# Reading an antibody interface with HlyU

The starting design is an antibody Fv modelled against the transcriptional activator HlyU from Polymorphum gilvum. Its VH loops sit across a target helix and the neighbouring strand and loop, while the third VL loop meets that same target loop.

Target sequence: MGKIFGSLFKGDTKGDREPETVEVEYNGYRIVAAPRQANGQWQVAGRIVLETEGTLRQHEFVRADHLSSREDAADFTVRKAKLMIDQQGERIFG

Starting design: VH: EVQLVESGGGLVQPGGSLRLSCAASGFTFSDYDMHWVRQAPGKGLEWVAVILLFKGSTAYADSVKGRFTISADTSKNTAYLQMNSLRAEDTAVYYCARELSPLYPPLAYWGQGTLVTVSS VL: DIQMTQSPSSLSASVGDRVTITCRASQDVKTSLAWYQQKPGKAPKLLIYSANRLQSGVPSRFSGSGSGTDFTLTISSLQPEDFATYYCQQNYKQPYTFGQGTKVEIK

The predicted pose of the binder on its target:
Amino acid sequence: MGKIFGSLFKGDTKGDREPETVEVEYNGYRIVAAPRQANGQWQVAGRIVLETEGTLRQHEFVRADHLSSREDAADFTVRKAKLMIDQQGERIFG
Amino acid sequence: EVQLVESGGGLVQPGGSLRLSCAASGFTFSDYDMHWVRQAPGKGLEWVAVILLFKGSTAYADSVKGRFTISADTSKNTAYLQMNSLRAEDTAVYYCARELSPLYPPLAYWGQGTLVTVSS
Amino acid sequence: DIQMTQSPSSLSASVGDRVTITCRASQDVKTSLAWYQQKPGKAPKLLIYSANRLQSGVPSRFSGSGSGTDFTLTISSLQPEDFATYYCQQNYKQPYTFGQGTKVEIK
């Protein structure tokens, strides 16, 4: 039995707020959206994860795109990841 | 086939305005960020602006902030660059460009450019 | 803004030479670094993305390396069609700054 666990850690400065992760299952892949806060905006960032026969493969990405809300950045991250999965499939992992 | 075609360049006086268009085809327009990059005669490449079509967010180079506006009309598959308060240093070939893929932002697809000349 | 500095600004080389161009970022850009080729009167052409990944259709004599702040484009055996200007660009943080360019000329 697995437990999907999102975590939010509080910090003591503006830059300490860990990006809240949003996890989405898509066509057997797990998309983890983890926008990074920068200067009152949120940078698009995350990873695509695929587990096959106990082997875990992942592809991290950071884009320069910044949005004004965490929710918008997470939505954008998930959308970009879904498009990439549709276009490339397992070729994402090299 | 991905195709980008710029138009709207020309000769304009300092302080004037122009609107450039980038007609896009061969891909789902709203899936990708669209960029403008310029090149002054005999000089290097300068990134100008980006629009994130999914959310409509924009960003600009400091050299054009407050004077240029990037926008898009998804019903026409067209991106625009409104250029106001033009200066001689804005003279350049203006390219529109599309990112390589949803995850990889480098500019893989470029138009052939449109020349803007700002001169008295 | 992240400043990108290319070296050298120009070079002369012969067909068959190994050519190396460097690019230095003023801040850590991880592997978010691309290389472009541009010939006179033409739009730039993407060669390398993510520092070391070859774009489709680009000959294998082109390679990229580096991470963080120091990056290299290598042409292992220069061909006649490789005389062009080369640009690096970081795409880690807006604005997406280019290097000033490196012109590769025939000796």
């Amino acid at each position: 039995m697995g437990k999907i666990f999102g975590s939010l850690f509080k910090g003591d400065t503006k830059g300490d707020r860990e990006p809240e992760t949003v996890e989405v299952e898509y066509n057997g892949y797990r998309i983890v959206a983890a926008p990074r806060q920068a200067n009152g905006q949120w940078q698009v960032a995350g990873r695509i994860v695929l587990e096959t026969e106990g082997t875990l493969r992942q592809h991290e990405f950071v884009r320069a795109d910044h949005l004004s809300s965490r929710e918008d950045a997470a939505d954008f991250t998930v959308r970009k990841a879904k498009l990439m999965i549709d276009q490339q499939g397992e070729r994402i992992f090299g | 086939e991905v195709q980008l075609v710029e138009s709207g360049g020309g000769l304009v006086q300092p302080g004037g305005s122009l609107r450039l268009s980038c007609a896009a085809s061969g891909f789902t327009f709203s899936d990708y960020d669209m960029h403008w990059v310029r090149q002054a005669p005999g000089k290097g490449l300068e990134w100008v602006a980006v629009i994130l079509l999914f959310k409509g967010s924009t960003a600009y180079a400091d050299s054009v902030k407050g004077r240029f506006t990037i926008s898009a009309d998804t019903s026409k598959n067209t991106a625009y660059l409104q250029m106001n308060s033009l200066r001689a240093e804005d003279t350049a070939v203006y390219y529109c460009a599309r990112e390589l893929s949803p995850l990889y932002p480098p500019l893989a697809y470029w138009g052939q450019g449109t020349l803007v000349t700002v001169s008295s | 803004d992240i400043q990108m500095t290319q070296s050298p600004s120009s070079l002369s080389a012969s067909v068959g030479d190994r050519v190396t161009i460097t690019c230095r970022a003023s801040q850590d850009v991880k592997t978010s670094l691309a290389w472009y080729q541009q010939k006179p009167g033409k739009a730039p052409k993407l060669l390398i993305y993510s520092a070391n990944r070859l774009q489709s259709g680009v000959p294998s004599r082109f390679s990229g390396s580096g991470s963080g702040t120091d990056f290299t484009l290598t042409i292992s055996s220069l061909q006649p069609e490789d005389f062009a200007t080369y640009y690096c660009q970081q795409n880690y943080k807006q604005p997406y700054t280019f290097g000033q360019g490196t012109k590769v000329e025939i000796k």

All structures and binding changes here are computed predictions, with nothing measured at the bench. Numbering runs sequentially along each chain rather than by an antibody scheme. Binder residues carry VH or VL, and unprefixed residues belong to the target.

VH Asp33 and VH Glu99 form salt bridges with Arg63 and Lys80. CDR-H2 lies against Phe76, CDR-H3 covers Phe61 and Met84, and CDR-L3 rests on Val62 and Ala64. Each step is compared with the working design, the best so far.

## VH Leu103→Phe

VH Leu103 nestles against Phe61, Lys80 and Met84. Is phenylalanine an upgrade? No, it is a predicted downgrade, and leucine stays. The ring keeps Phe61 and Met84 and reaches Ile48, His59 and Ile92, but leaves Lys80. Touching more need not mean fitting better, and this site may prefer a smaller, branched side chain.

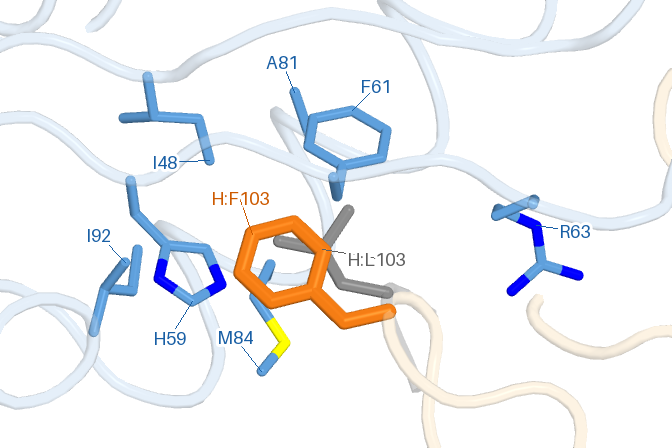
VH Leu103→Phe near Phe61, Met84 and Ile92, with the old side chain gray, the new one orange and target residues blue. In every panel, a dashed line is a polar contact in that particular model; the text goes by what most predictions agree on, which may be fewer bonds.

## VH Pro105→Ser

VH Pro105 only grazes Arg63. Would serine compromise the binder's hold? Unlikely; the hold is predicted to tighten, and serine is carried forward. It settles against Ala64 and hydrogen-bonds to that residue's backbone, as VL Tyr96 now does too, though some CDR-H3 packing is lost. A small hydroxyl group probably suits this exposed backbone better than a proline ring.

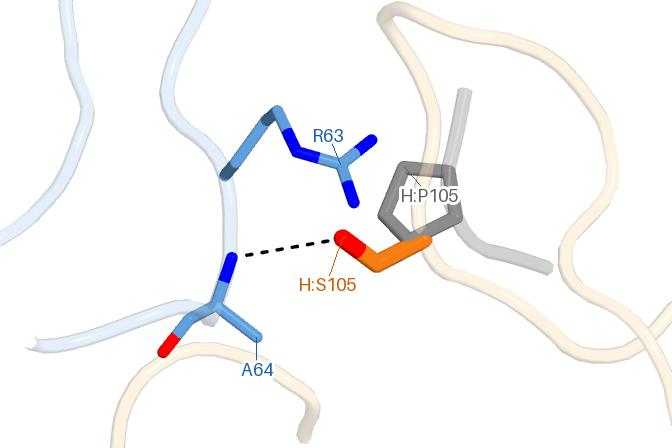
VH Pro105→Ser beside Arg63 and Ala64.

## VL Gln94→Tyr

VL Gln94 now just brushes Ala64 and His66. Might tyrosine be expected to bind more poorly? No; better binding is predicted, and it joins the working design. Tyrosine lies along Ala64 and Asp65 and hydrogen-bonds to Asp65, which plausibly anchors the target loop. The previous step's hydrogen bonds to Ala64 disappear, but the lost packing returns and VH Leu103 gains a backbone hydrogen bond to Arg63.

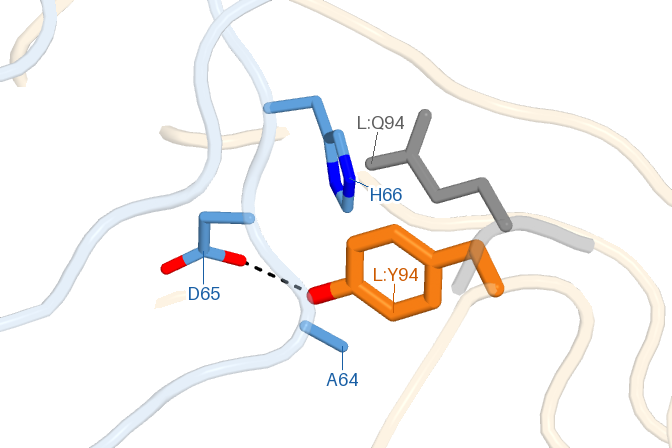
VL Gln94→Tyr with Ala64, Asp65 and His66.

## VH Glu99→Asp

VH Glu99 pairs with Arg63 and Lys80. Would you expect a shorter acid to loosen the hold? Yes, the modelled hold loosens, so glutamate remains. Aspartate keeps the salt bridge to Arg63 but loses Lys80, and VH Asp31 loses its bridge to Arg79. With charge unchanged, reach seems to be what matters.

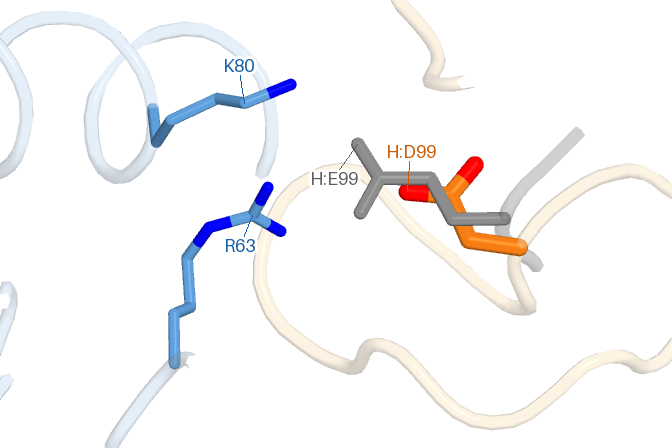
VH Glu99→Asp with Arg63 and Lys80.

## VH Asp33→Phe

VH Asp33 also bridges to Arg63 and Lys80, although it sits near the like-charged Asp65. Is the phenylalanine variant a stronger or weaker binder? Weaker, by prediction, and it is dropped. The ring rests on Asp65 and Phe76, while the salt bridges and some neighbouring contacts vanish. Lost charge, added bulk or both could be responsible.

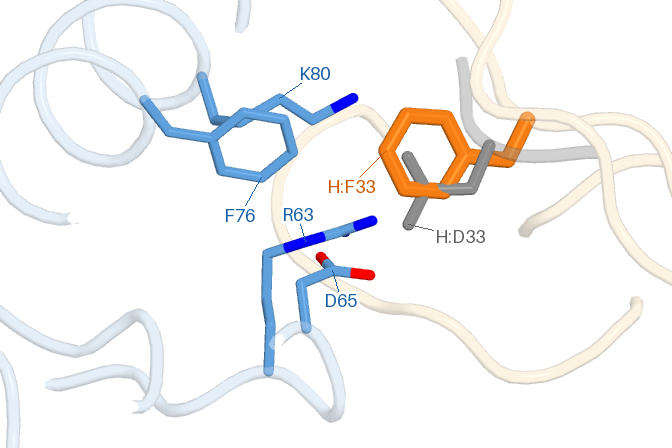
VH Asp33→Phe among Arg63, Asp65, Phe76 and Lys80.

## VH Asp31→Asn

VH Asp31 makes a salt bridge with Arg79, forms a backbone hydrogen bond to Lys80 and leans on Leu83. Is asparagine an upgrade? No, more of a predicted sidegrade, so aspartate stays. The neutral amide preserves the Lys80 and Leu83 contacts without the salt bridge, suggesting that this bridge contributes little.

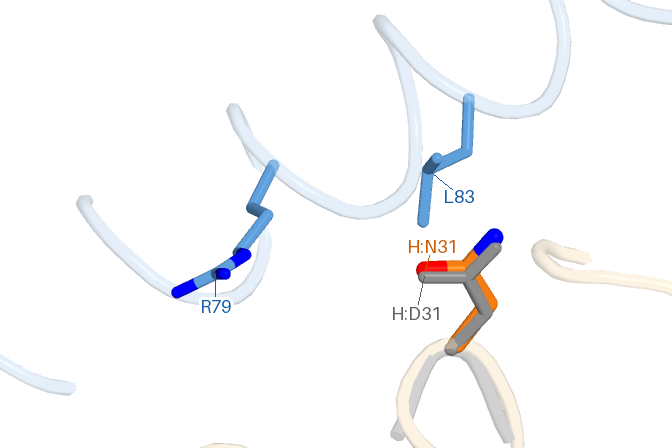
VH Asp31→Asn near Arg79 and Leu83.

## VH Glu99→Trp/VH Leu103→Tyr

VH Glu99 holds Arg63 and Lys80, while VH Leu103 contacts those residues along with Phe61 and Met84. Would aromatics at both positions compromise the hold? Yes, the predicted damage is large, and neither is kept. The binder can no longer be placed reliably, so its new contacts are unknown. Crowding and lost charge are plausible causes, but the mutations cannot be judged separately.

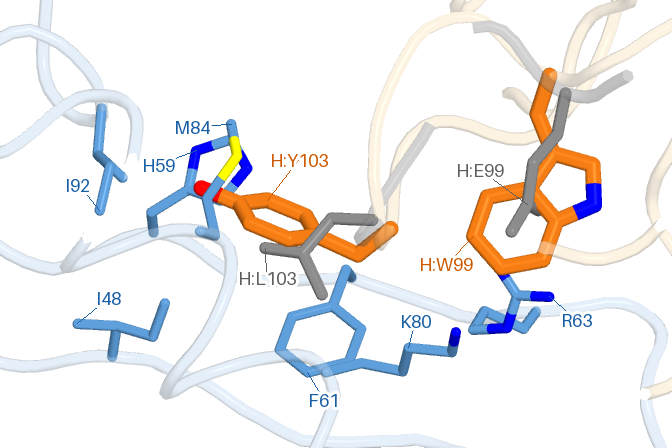
VH Glu99→Trp/VH Leu103→Tyr with Phe61, Arg63, Lys80 and Met84.

## VH Asp31→Lys

Return to VH Asp31, beside Arg79, Lys80 and Leu83. Might reversing its charge give poorer binding? Yes, poorer binding is expected, and lysine is set aside. It keeps the same contacts that asparagine does, while elsewhere the backbone bond from VH Leu103 to Arg63 is lost. Since a neutral residue is tolerated, repulsion from Arg79 and Lys80 is the likelier problem.

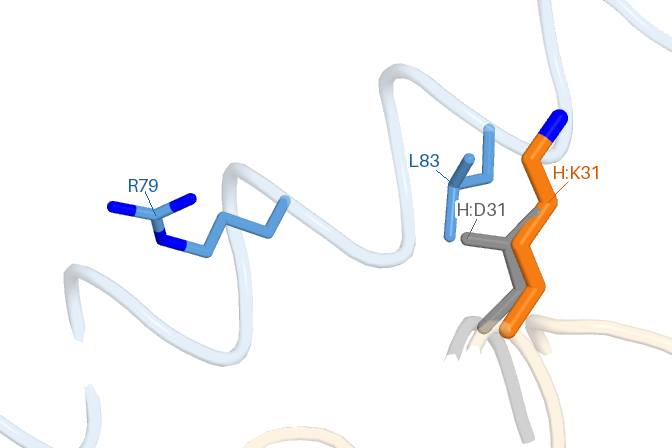
VH Asp31→Lys near Arg79 and Leu83.

## VH Asp31→Gly/VH Ser105→Tyr

VH Asp31 still lies against the helix, and VH Ser105 now hydrogen-bonds to Arg63. Would you expect glycine and tyrosine here to loosen the hold? Yes, the computed hold loosens greatly, and the pair is discarded. Glycine hardly reaches Lys80 or Leu83. Tyrosine spreads over Val62, Arg63 and Ala64, bonding to the backbones of Val62 and Ala64. Either a slacker CDR-H1 or a crowded CDR-H3 could outweigh those gains.

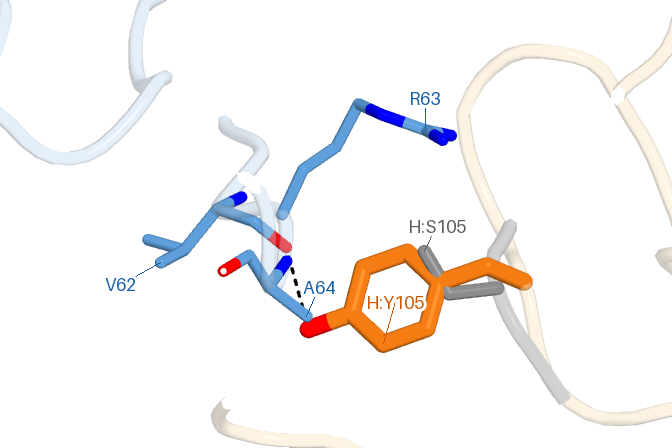
VH Ser105→Tyr along Val62, Arg63 and Ala64.

## VH Tyr32→Leu/VH Lys55→Tyr

VH Tyr32 hydrogen-bonds to Gln87, and VH Lys55 pairs with Asp72 and touches Phe76. Is this variant stronger or weaker than the working design? It is predicted to be weaker and is left behind. Leucine loses Gln87 and only skims Lys80. The new tyrosine stays on Phe76, trading the salt bridge for hydrogen bonds to the backbones of Asp72 and Phe76. Either lost polar contact might explain the decline.

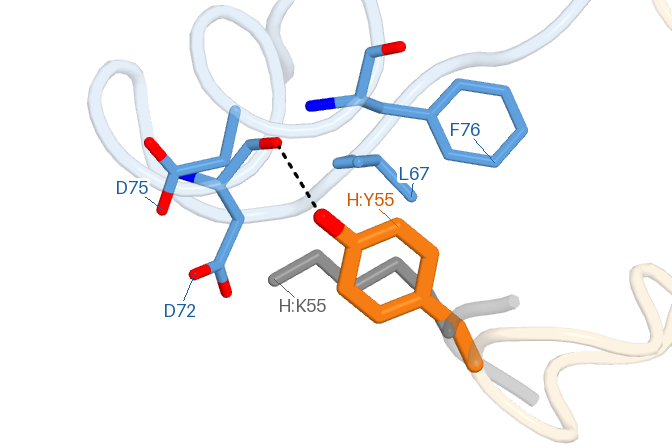
VH Lys55→Tyr with Leu67, Asp72, Asp75 and Phe76.

## VL Asn91→Tyr/VL Lys93→Gly

VL Asn91 and VL Lys93 make only glancing contact with Ala64. Is replacing them an upgrade? Yes, a predicted upgrade, and both mutations are carried forward. The new residues touch Ala64 just as faintly, so direct contacts do not explain the gain.

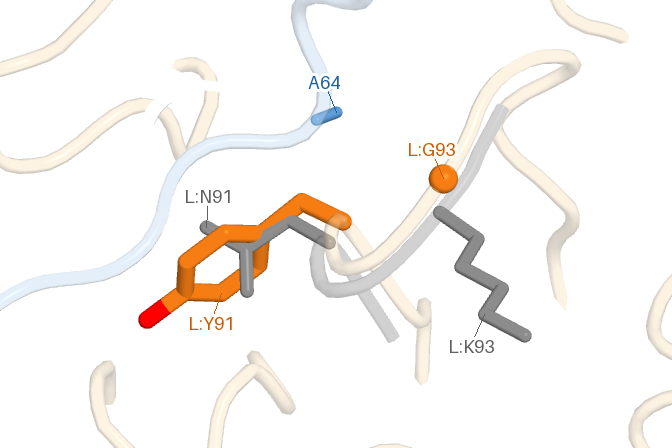
VL Asn91→Tyr/VL Lys93→Gly near Ala64.

## VH Pro102→Tyr

VH Pro102 sits against Lys80, Leu83, Met84 and Gln87, with a backbone hydrogen bond to Arg63. Would tyrosine compromise the hold? Unlikely; the predicted hold stays about the same, and proline is retained. Tyrosine reproduces those contacts, although VH Tyr32 loses its bond to Gln87 and VH Asp33 its bridge to Lys80. The site appears to accept a larger ring without net benefit.

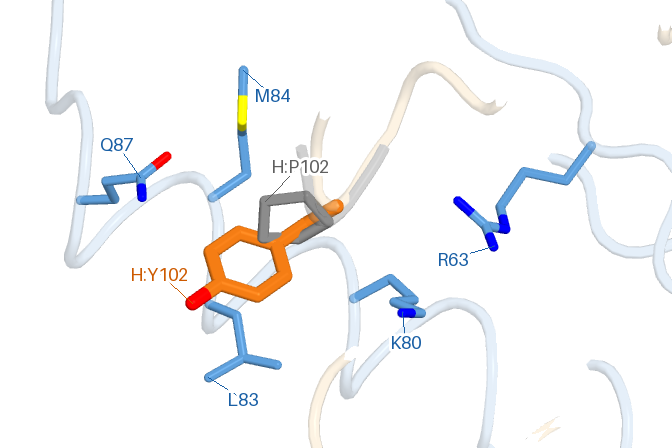
VH Pro102→Tyr with Arg63, Lys80, Leu83, Met84 and Gln87.

## VH Phe54→Gly/VH Tyr104→Gln

VH Phe54 covers Phe76 and Arg79, while VH Tyr104 lies on His59 and Met84 and hydrogen-bonds to His59. Might removing both rings give poorer binding? No; similar binding is predicted, and the working design stands. Glycine scarcely meets Arg79, and glutamine keeps only Met84. New contacts elsewhere may compensate, including VH Asp31 with Gln87 and VH Leu103 with Ala81.

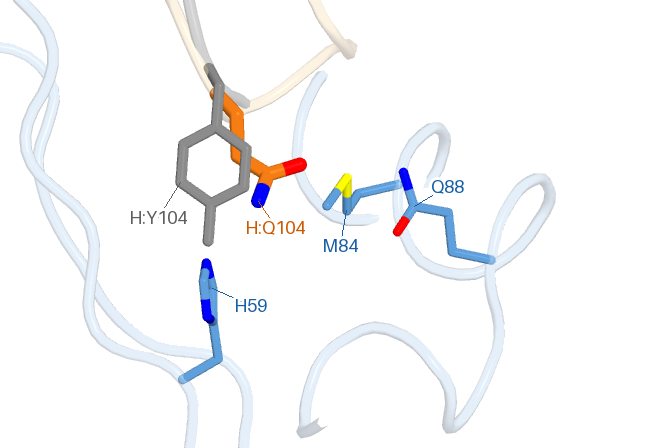
VH Tyr104→Gln near His59, Met84 and Gln88.

## VH Tyr104→Trp/VL Gly93→Leu

VH Tyr104 again starts on His59 and Met84, with VL Gly93 at the fringe of Ala64. Would you expect enlarging both to loosen the hold? No, the modelled hold tightens, and both mutations are kept. Tryptophan preserves tyrosine's contacts, including the His59 hydrogen bond, and extends to Ile92. Leucine merely brushes Gln43, Ala64 and His66, while CDR-H2 rearranges its contacts. The broader ring may suit this largely nonpolar patch, though its contribution is not isolated.

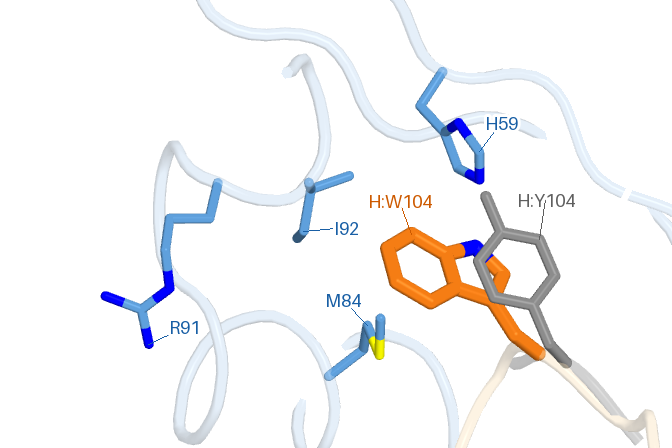
VH Tyr104→Trp with His59, Met84, Arg91 and Ile92.

## VH Asp33→Leu/VH Leu53→Arg

VH Asp33 bridges to Arg63 and Lys80, and VH Leu53 now makes a backbone hydrogen bond to Arg79. Is this variant stronger or weaker? Neither; it is predicted to be about on par and is not adopted. Those bonds give way to faint contacts. Relief of the repulsion from Asp65 may offset the loss, which would make bulk the likelier trouble with phenylalanine at VH position 33. The accompanying arginine leaves that reading uncertain.

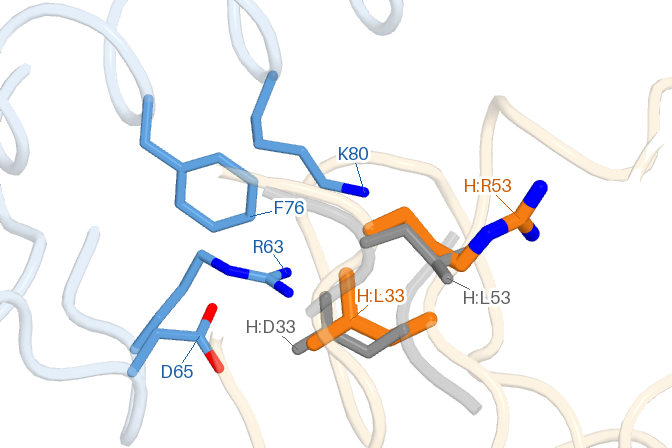
VH Asp33→Leu/VH Leu53→Arg with Arg63, Asp65, Phe76 and Lys80.

## VH Ser101→Asp/VL Tyr94→Met

VH Ser101 touches Met84, and VL Tyr94 covers Ala64 and hydrogen-bonds to Asp65. Is this pair of mutations an upgrade? No, it is a computed downgrade and goes no further. Aspartate stays against Met84, while methionine keeps Ala64 but loses Asp65. The cost could come from placing a charge beside a nonpolar side chain, from losing the hydrogen bond, or from both.

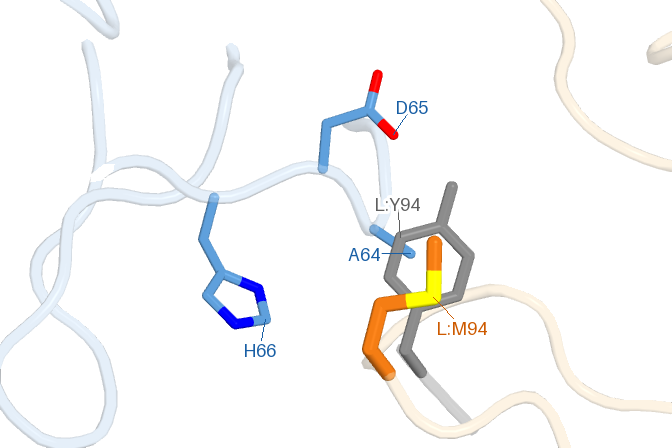
VL Tyr94→Met beside Ala64, Asp65 and His66.

## VH Asp31→Met/VL Tyr94→Leu

VH Asp31 now contacts Lys80 and Leu83, and VL Tyr94 holds Ala64 and Asp65. Would nonpolar replacements compromise the hold? Yes, the predicted hold is far weaker, and the working design is unchanged. Methionine keeps aspartate's contacts, but leucine loses Asp65, and VH Trp104 loses its hydrogen bond to His59. Suspicion again falls on removing VL Tyr94, though neither step tests that alone.

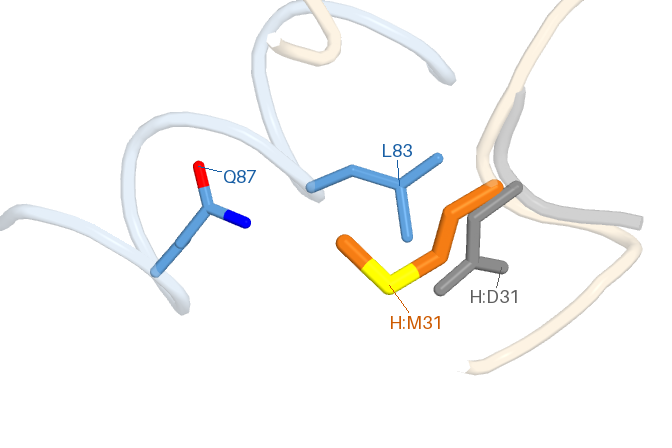
VH Asp31→Met near Leu83 and Gln87.

## The resulting design

The best design carries VH Tyr104→Trp/VH Pro105→Ser/VL Asn91→Tyr/VL Lys93→Leu/VL Gln94→Tyr. It is predicted to bind far better than the start, with a confidently modelled interface.

Final design: VH: EVQLVESGGGLVQPGGSLRLSCAASGFTFSDYDMHWVRQAPGKGLEWVAVILLFKGSTAYADSVKGRFTISADTSKNTAYLQMNSLRAEDTAVYYCARELSPLWSPLAYWGQGTLVTVSS VL: DIQMTQSPSSLSASVGDRVTITCRASQDVKTSLAWYQQKPGKAPKLLIYSANRLQSGVPSRFSGSGSGTDFTLTISSLQPEDFATYYCQQYYLYPYTFGQGTKVEIK

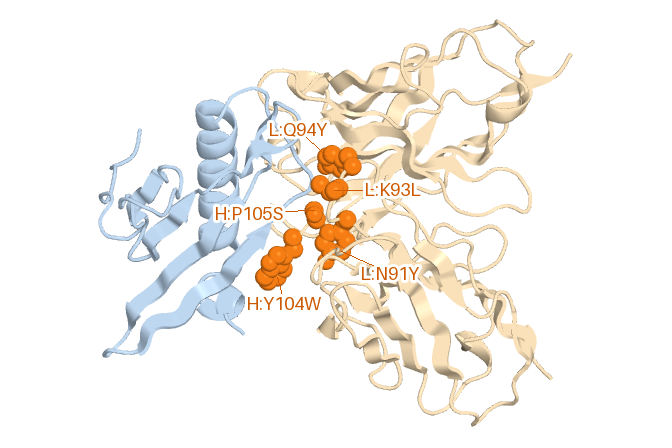
The whole final complex, with the target pale blue, the binder pale orange and side chains that differ from the start as orange spheres.

## What does HlyU want from a binder?

At Arg63 and Lys80, the predictions favor an acid long enough to reach both, as VH Glu99 does. The charge of VH Asp33 seems more negotiable. Along Ala64 and Asp65, they favor a small polar residue at VH position 105 and a hydrogen-bonding aromatic at VL position 94, each supported by a single mutation.

Around Phe61 and Met84, they prefer leucine to phenylalanine at VH position 103. VH Trp104 extends coverage to Ile92, but its benefit, like those of VL Tyr91 and VL Leu93, appears only in combination.

The predictions argue against a positive charge at VH position 31, a shorter acid at VH position 99 and bulky rings at VH positions 33 and 103. More tentatively, they discourage tyrosine at VH position 105 and replacing VH Tyr32 and VH Lys55 together. Overall, they favor matching each side chain's size and polarity to its patch over simply adding contacts.